Editing a minibinder against a pesticin immunity protein

The starting design is a 66-residue minibinder that lays its first helix across the strands and loops of a pesticin immunity protein from Paraburkholderia. Its second helix and the loop that follows add a smaller patch of contact. Every structure and binding change here is computed, with nothing measured in the lab.

Target: MRKQLTTAAIATCLALVAVRAQAGTVDVDYENATFRIGNEDVKLSNGKRAIPAAPGSATQHVTRVFGKPVGGRLDSKPAAAIFLADEPGGSGIFNYVAVAFSDCSKTNAIFLGDRIMPRSIVFHGRSIVVTYLDRKPDEPMAVIPKVTKSMTLGFDSKTCQLAK

Starting design: NYYNRELKYYMLYFAYYYAIYRKEGGPDDKEKFKKFLLEELKKEGPVLSEEDIDKYLPDFFKKLRQ

Folding the sequences together gives this model.
Amino acid sequence: MRKQLTTAAIATCLALVAVRAQAGTVDVDYENATFRIGNEDVKLSNGKRAIPAAPGSATQHVTRVFGKPVGGRLDSKPAAAIFLADEPGGSGIFNYVAVAFSDCSKTNAIFLGDRIMPRSIVFHGRSIVVTYLDRKPDEPMAVIPKVTKSMTLGFDSKTCQLAK
Amino acid sequence: NYYNRELKYYMLYFAYYYAIYRKEGGPDDKEKFKKFLLEELKKEGPVLSEEDIDKYLPDFFKKLRQ
């Protein structure tokens, strides 16, 4: 008649959820930010801007966020890095990368290529490392992009410029 | 036509990963390919959403069978 304590509270709450990729959650309103794309300032509304491709045209020029944002920090403040797809109305899909930052009313976008395949963005200090798949210079658009390309781009939070 | 623009863009991703999947012995099965694709995207940091994959993947497989 000996009852040992059997209070086996083996309820091990392992909350190891925080280390998954941060795609999709950032503290910057990148979906309503302004980006310099080529010679045009493009203001997004809920991740997109659509305007007529030409006056009176039913074809639209669409600029939009593509994929999930990547969160990071610049000068101890939150930032978002994103891919943008710019479709003027033809068969082209012009891919860009940009950083949104709350202290910047607009930032520039860096051109990656036409109908290439964006893959990843990683923050490293004040820089981002961008990877994508491209084609060899002589390959036609029918060839699936298979050439890995990488760019390292520095972000200057005072000038709001992203540069090689 | 937004759907066709999006489909063309997603077709590049599907074609790239499907070639790898088949080279590695993956069967011609949409749901098994989708599982492979999602696992590969986790390795790269995901650009594509599962919602959009579900939306466009059937058209990719329809094209493969033609």

Early in the first helix, the binder's R5 and E6 form salt bridges with the target's E87 and R64. Binder residues Y9, Y10, Y13, V47 and L48 gather around target F66, while binder Y16 rests against target M117, L133, I144 and K146. Each candidate is made from the working design, the best so far, and compared with it.

As a result of Y13F/Y16I, much of the predicted affinity is lost. Phenylalanine lacks the hydroxyl that lets Y13 hydrogen-bond to the backbone of target P118, and isoleucine has less reach than Y16. Either could matter, but the candidate cannot be placed reliably on the target.

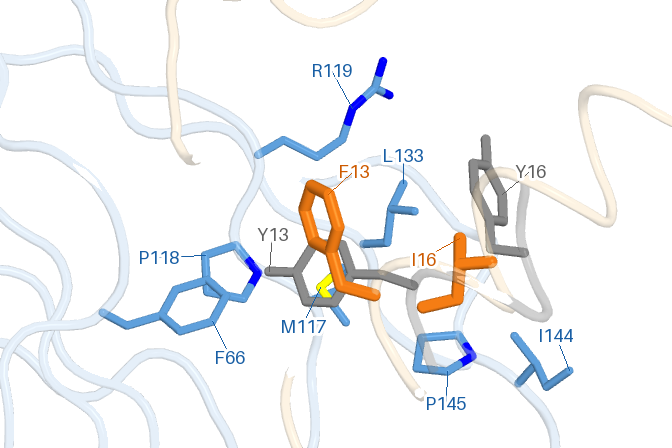
Y13F/Y16I near target F66, M117, P118 and I144, with old side chains in gray, new ones in orange and target residues in blue. Throughout, dashed lines are the polar contacts of just the one model drawn; the text goes by what most predictions agree on, which may be fewer bonds.

Carrying R5Y, the binder is impaired in predicted binding. Arginine pairs with target E87 and bonds to the backbone of target Q60, whereas tyrosine lies against the target's R64, A85, E87 and I93. The binder shifts, and its Y10 and L48 leave target F66, which may outweigh the new contacts.

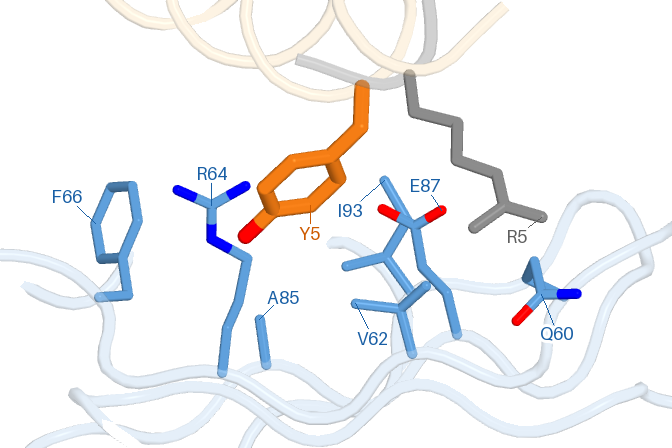
R5Y beside target Q60, R64, E87 and I93.

Should the binder carry K42N/L48Q, its affinity is expected to fall sharply. No dependable binding arrangement emerges. K42 only grazes target R20, while L48 sits against target F66, so making that leucine polar is the likelier cause.

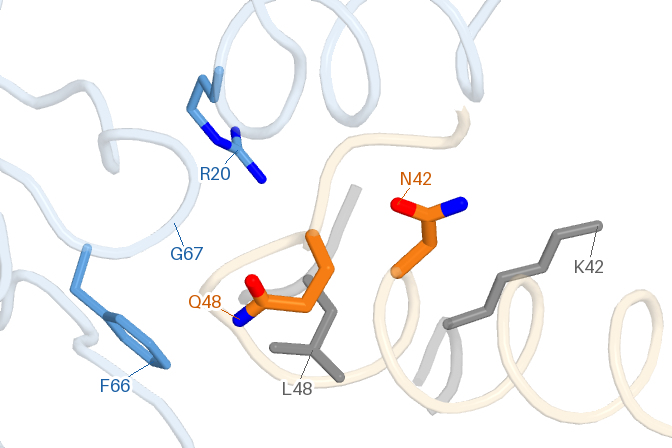
K42N/L48Q with target R20, F66 and G67.

Carrying A19E/P46V, the modelled complex appears far more stable than with the working design. Position 19, previously without a steady partner, gains a salt bridge to target K146. In the loop, V46 meets target R119 where proline touched target A23. Binder V47 also moves from target F66 to G67 and F83, and forms a backbone hydrogen bond with target R119. Removing proline may let the loop settle, though the two edits cannot be credited separately. Both are carried forward.

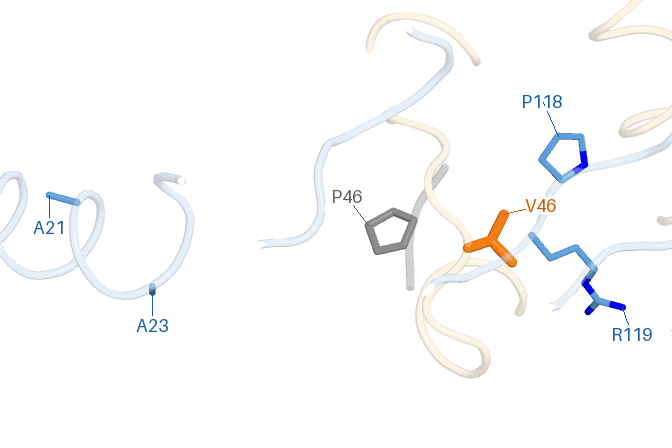
P46V near target A23, P118 and R119.

Against the working design, the Y2D/S49G candidate wins on predicted affinity. Y2 hardly reaches target R64, but aspartate forms a salt bridge with target K48. In the loop, glycine gives up most of serine's contact with target K68. The new charge pair is a plausible reason for the gain, and both edits are kept.

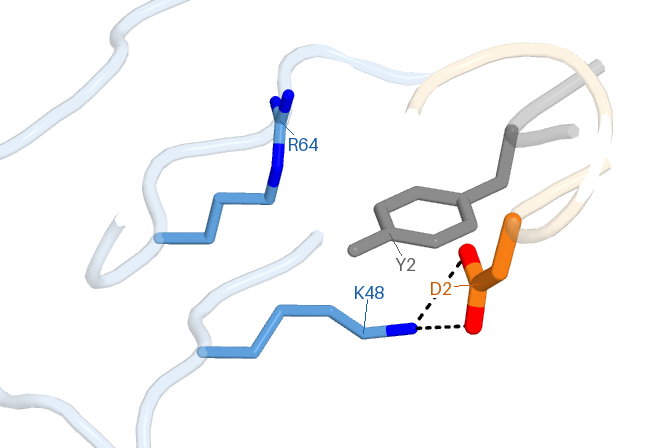
Y2D with target K48 and R64.

With A15F/Y16R, a great deal of computed affinity is lost. Phenylalanine makes fuller contact with target I144 than alanine does. Arginine, however, abandons the hydrophobic patch under Y16 and brings a positive charge close to target K146, probably a poor exchange.

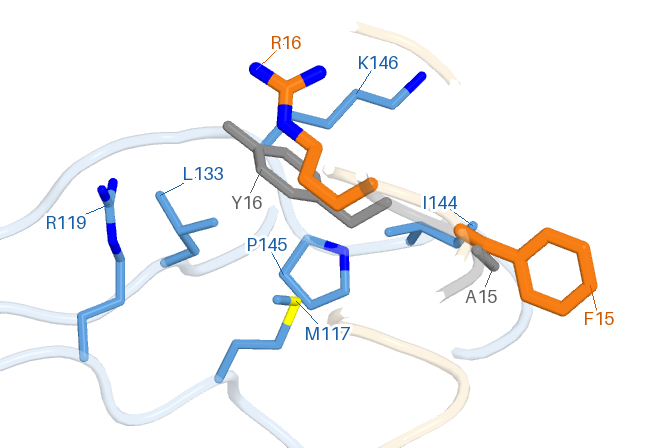
A15F/Y16R beside target M117, L133, I144 and K146.

Carrying Y9P/Y16R, the binder is predicted to bind less well. This time R16 keeps the tyrosine's neighbours. P9 still touches target F66 and I93, but loses contact with target P118 and the hydrogen bond to target N95. Proline may also strain the helix.

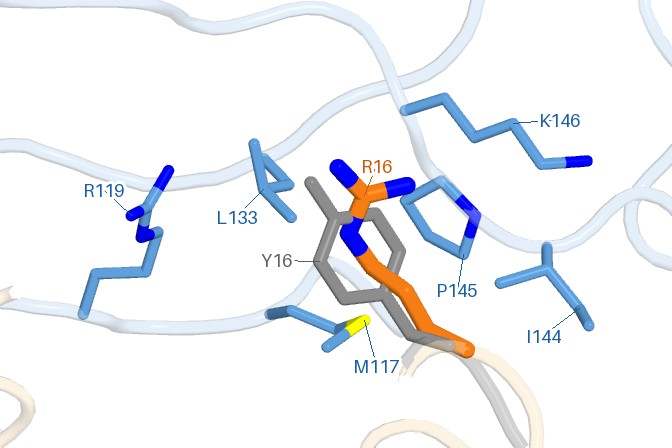
Y16R among target M117, L133, I144 and K146.

Should the binder carry Y16P/G45N, its predicted affinity will drop steeply. Proline retains the target's M117 and I144 but misses L133 and K146, and it is ill suited to the middle of a helix. Position 45 only brushes target R119 and S120 either way, so suspicion falls on the proline.

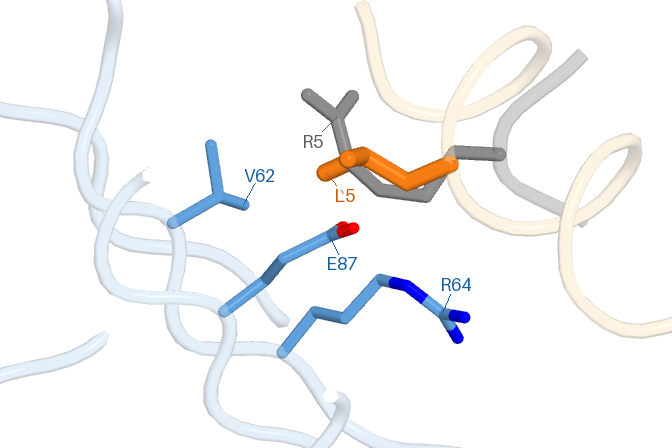
R5L with target V62, R64 and E87.

Carrying R5L/L12E, the modelled complex appears far less stable, with no reliable placement for the binder. Leucine cannot keep R5's salt bridge to target E87, and glutamate puts a charge where L12 meets the nonpolar target residues M117, I144 and P145. Either change could be costly.

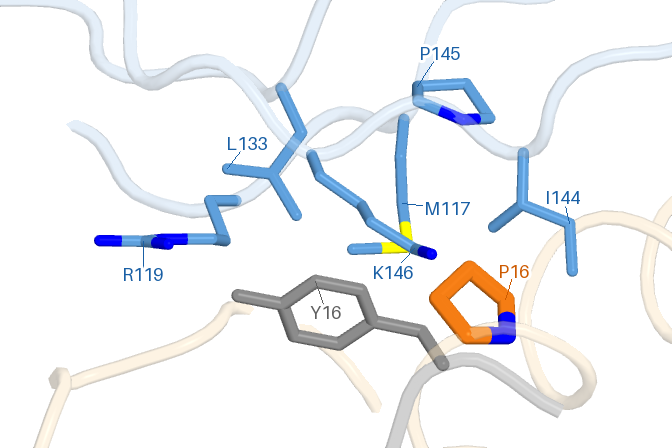
Y16P near target M117, L133, I144 and K146.

Against the working design, E44W/L48Y loses heavily on predicted affinity. Tryptophan in the second helix leans on target R119 but cannot replace glutamate's salt bridge to it. Y48 still touches target F66, though its larger ring may fit less well than leucine.

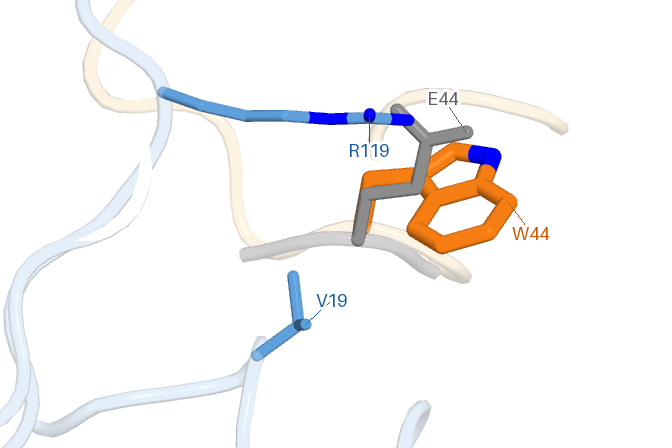
E44W with target V19 and R119.

As a result of L12Y alone, predicted affinity is largely lost. The candidate has no trustworthy bound structure, so its contacts are unknown. The space that leucine occupies by target M117, I144 and P145 may be too tight for tyrosine.

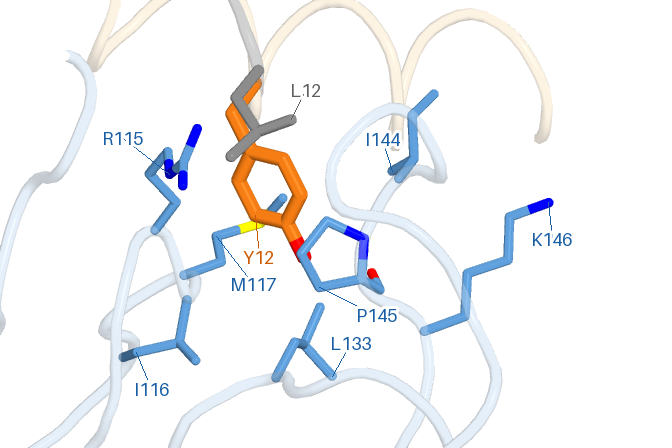
L12Y, laid onto the earlier design's pose, near target M117, I144 and P145.

Carrying Y9Q, the binder is improved in predicted binding. Glutamine keeps tyrosine's contacts with target F66 and I93 and its hydrogen bond to target N95. It lets go of target P118 but adds a hydrogen bond to target R64. Nearby, binder K8 takes over from R5 in pairing with target E87. A flexible amide seems to suit this partly polar spot, and Q9 joins the working design.

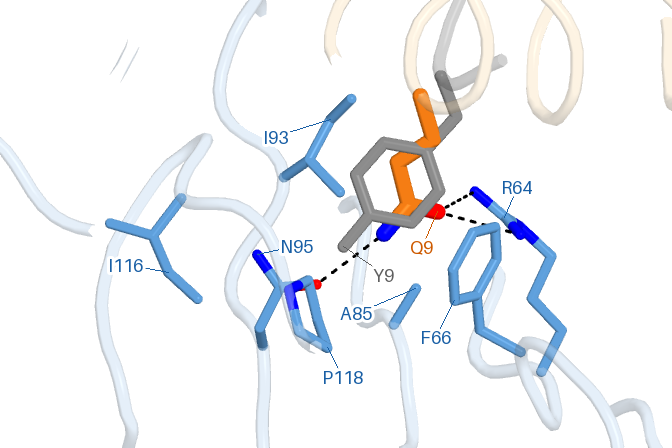
Y9Q among target R64, F66, I93 and N95.

Should the binder carry K8V, its affinity is expected to hold about steady. Valine stays against target I93 but drops the salt bridge to target E87, suggesting that this pair adds little. The working design keeps K8.

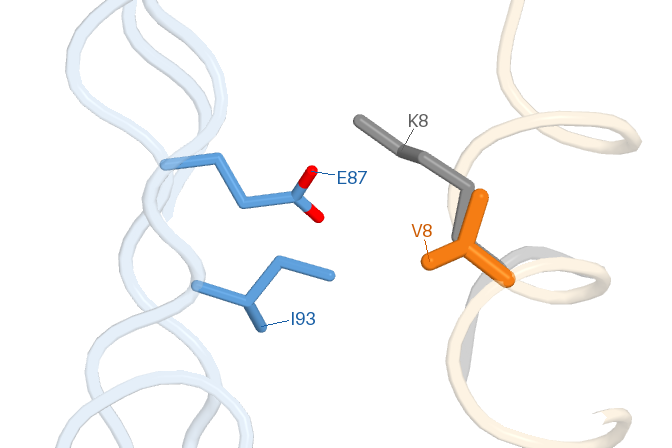
K8V beside target E87 and I93.

Carrying D2G/G45Y, the modelled complex appears less stable. Glycine forfeits the salt bridge to target K48, and those from binder E6 and K8 disappear too. Despite its size, Y45 only skims target R119 and S120, so it seems to offer little in return.

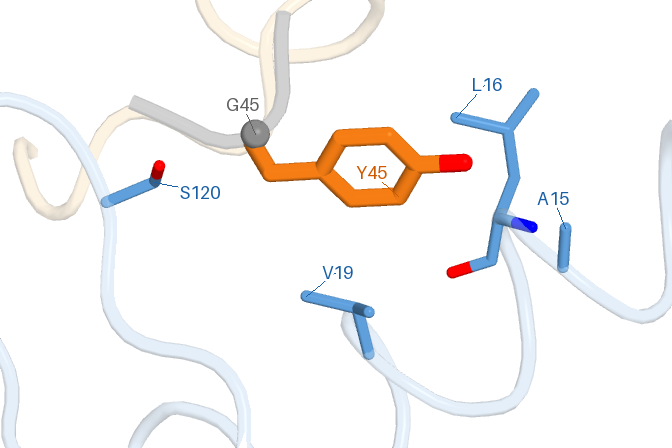
G45Y near target L16, V19 and S120.

Against the working design, E6W/Q9S loses on computed affinity. Tryptophan trades the salt bridge with target R64 for contact with that residue and target F66. Serine still bonds to R64, but no longer reaches the target's N95 or I93. Both losses may contribute.

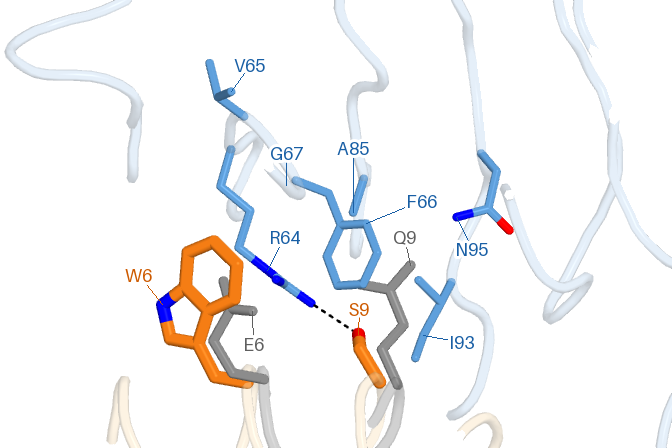
E6W/Q9S with target R64, F66, I93 and N95.

As a result of Y13A/V47M, predicted affinity suffers a large loss. Methionine preserves the loop's backbone bonds to target K68 and R119 and extends to the target's P69, V70, S120 and I121. Alanine keeps only target M117, giving up F66 and the bond to P118. Losing the tyrosine probably dominates, although M47 is not tested alone.

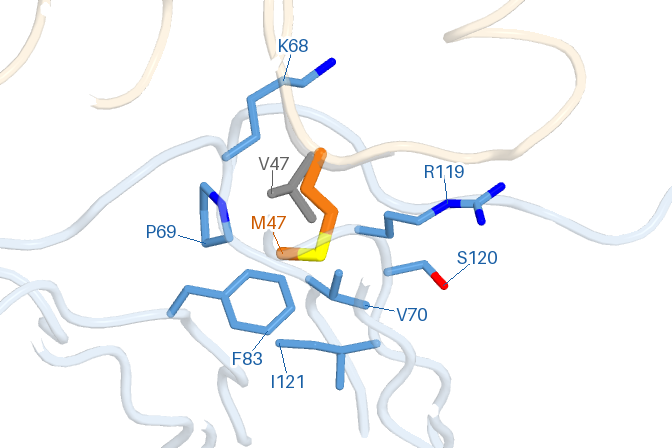
V47M among target K68, V70, F83 and R119.

Carrying R5E/Y13M, the binder is badly impaired in modelled binding. E5 pairs with target K48, but binder D2 loses that same partner. M13, like alanine before it, holds only target M117, again hinting that tyrosine's ring and hydroxyl matter here.

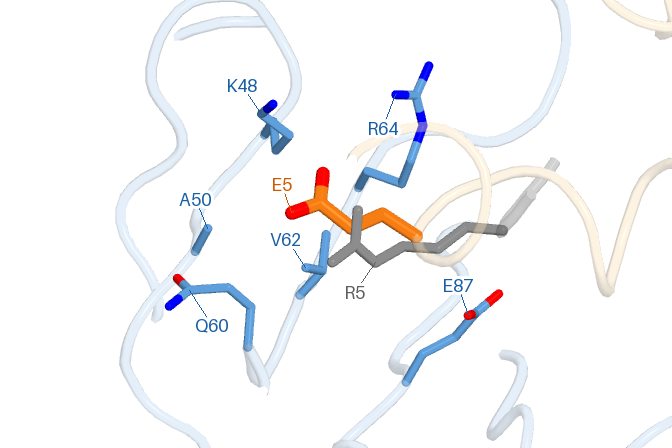
R5E near target K48, V62 and E87.

Should the binder carry L48H, its predicted affinity will fall a long way. Histidine still touches target F66, and binder E51 even gains a salt bridge to target K68, so the contacts do not explain the result. A more polar side chain may simply be a poor partner for F66.

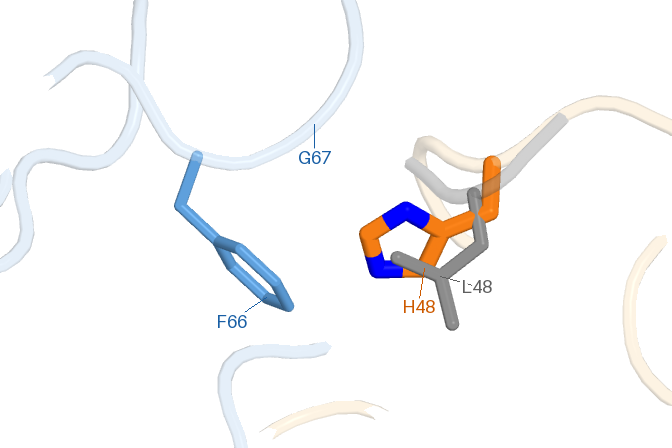
L48H beside target F66 and G67.

Carrying K8N/A15K, the modelled complex appears about as stable as with the working design. Asparagine loses lysine's contacts with target E87 and I93, while K15 touches target I144 as alanine does. Both positions seem tolerant, and neither edit is kept.

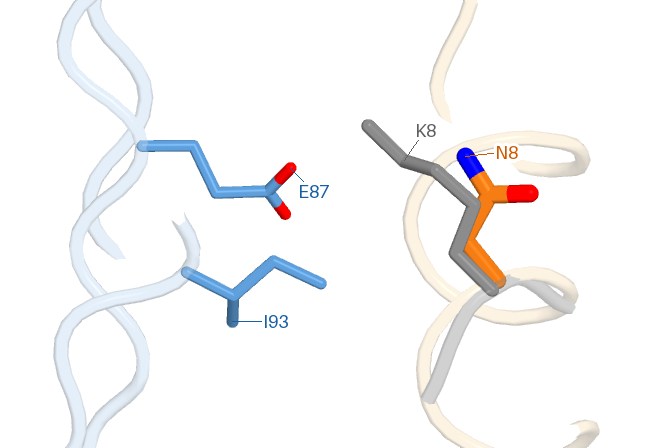
K8N with target E87 and I93.

The best design overall carries Y2D/Y9Q/A19E/P46V/S49G. It is predicted to bind far better than the start, through a confidently modelled interface.

Final design: NDYNRELKQYMLYFAYYYEIYRKEGGPDDKEKFKKFLLEELKKEGVVLGEEDIDKYLPDFFKKLRQ

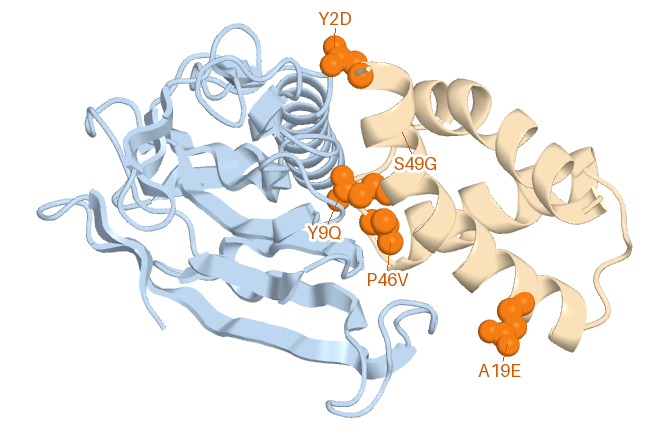
The final complex, with the target in pale blue, the binder in pale orange and side chains that differ from the start as orange spheres.

The predictions favor a binder that covers the target's hydrophobic surface around F66, M117 and I144 with well-fitted side chains: tyrosines at binder positions 13 and 16, and leucines at 12 and 48. Single edits support the leucines, while the evidence for the tyrosines comes from paired edits. Glutamine is favored at 9, where it bonds to target R64 and N95, as is a loop whose V46 and V47 lie along target R119.

Around this core, the favored designs place acidic residues at 2, 6, 19 and 44, facing the target's K48, R64, K146 and R119 respectively, though none of these is tested alone. Binder position 8, and perhaps 15, leaves room for variation. The predictions argue against proline in the first helix, tyrosine at 5, extra bulk or charge at 12, polar replacements at 48, and giving up the tyrosine at 13 or 16.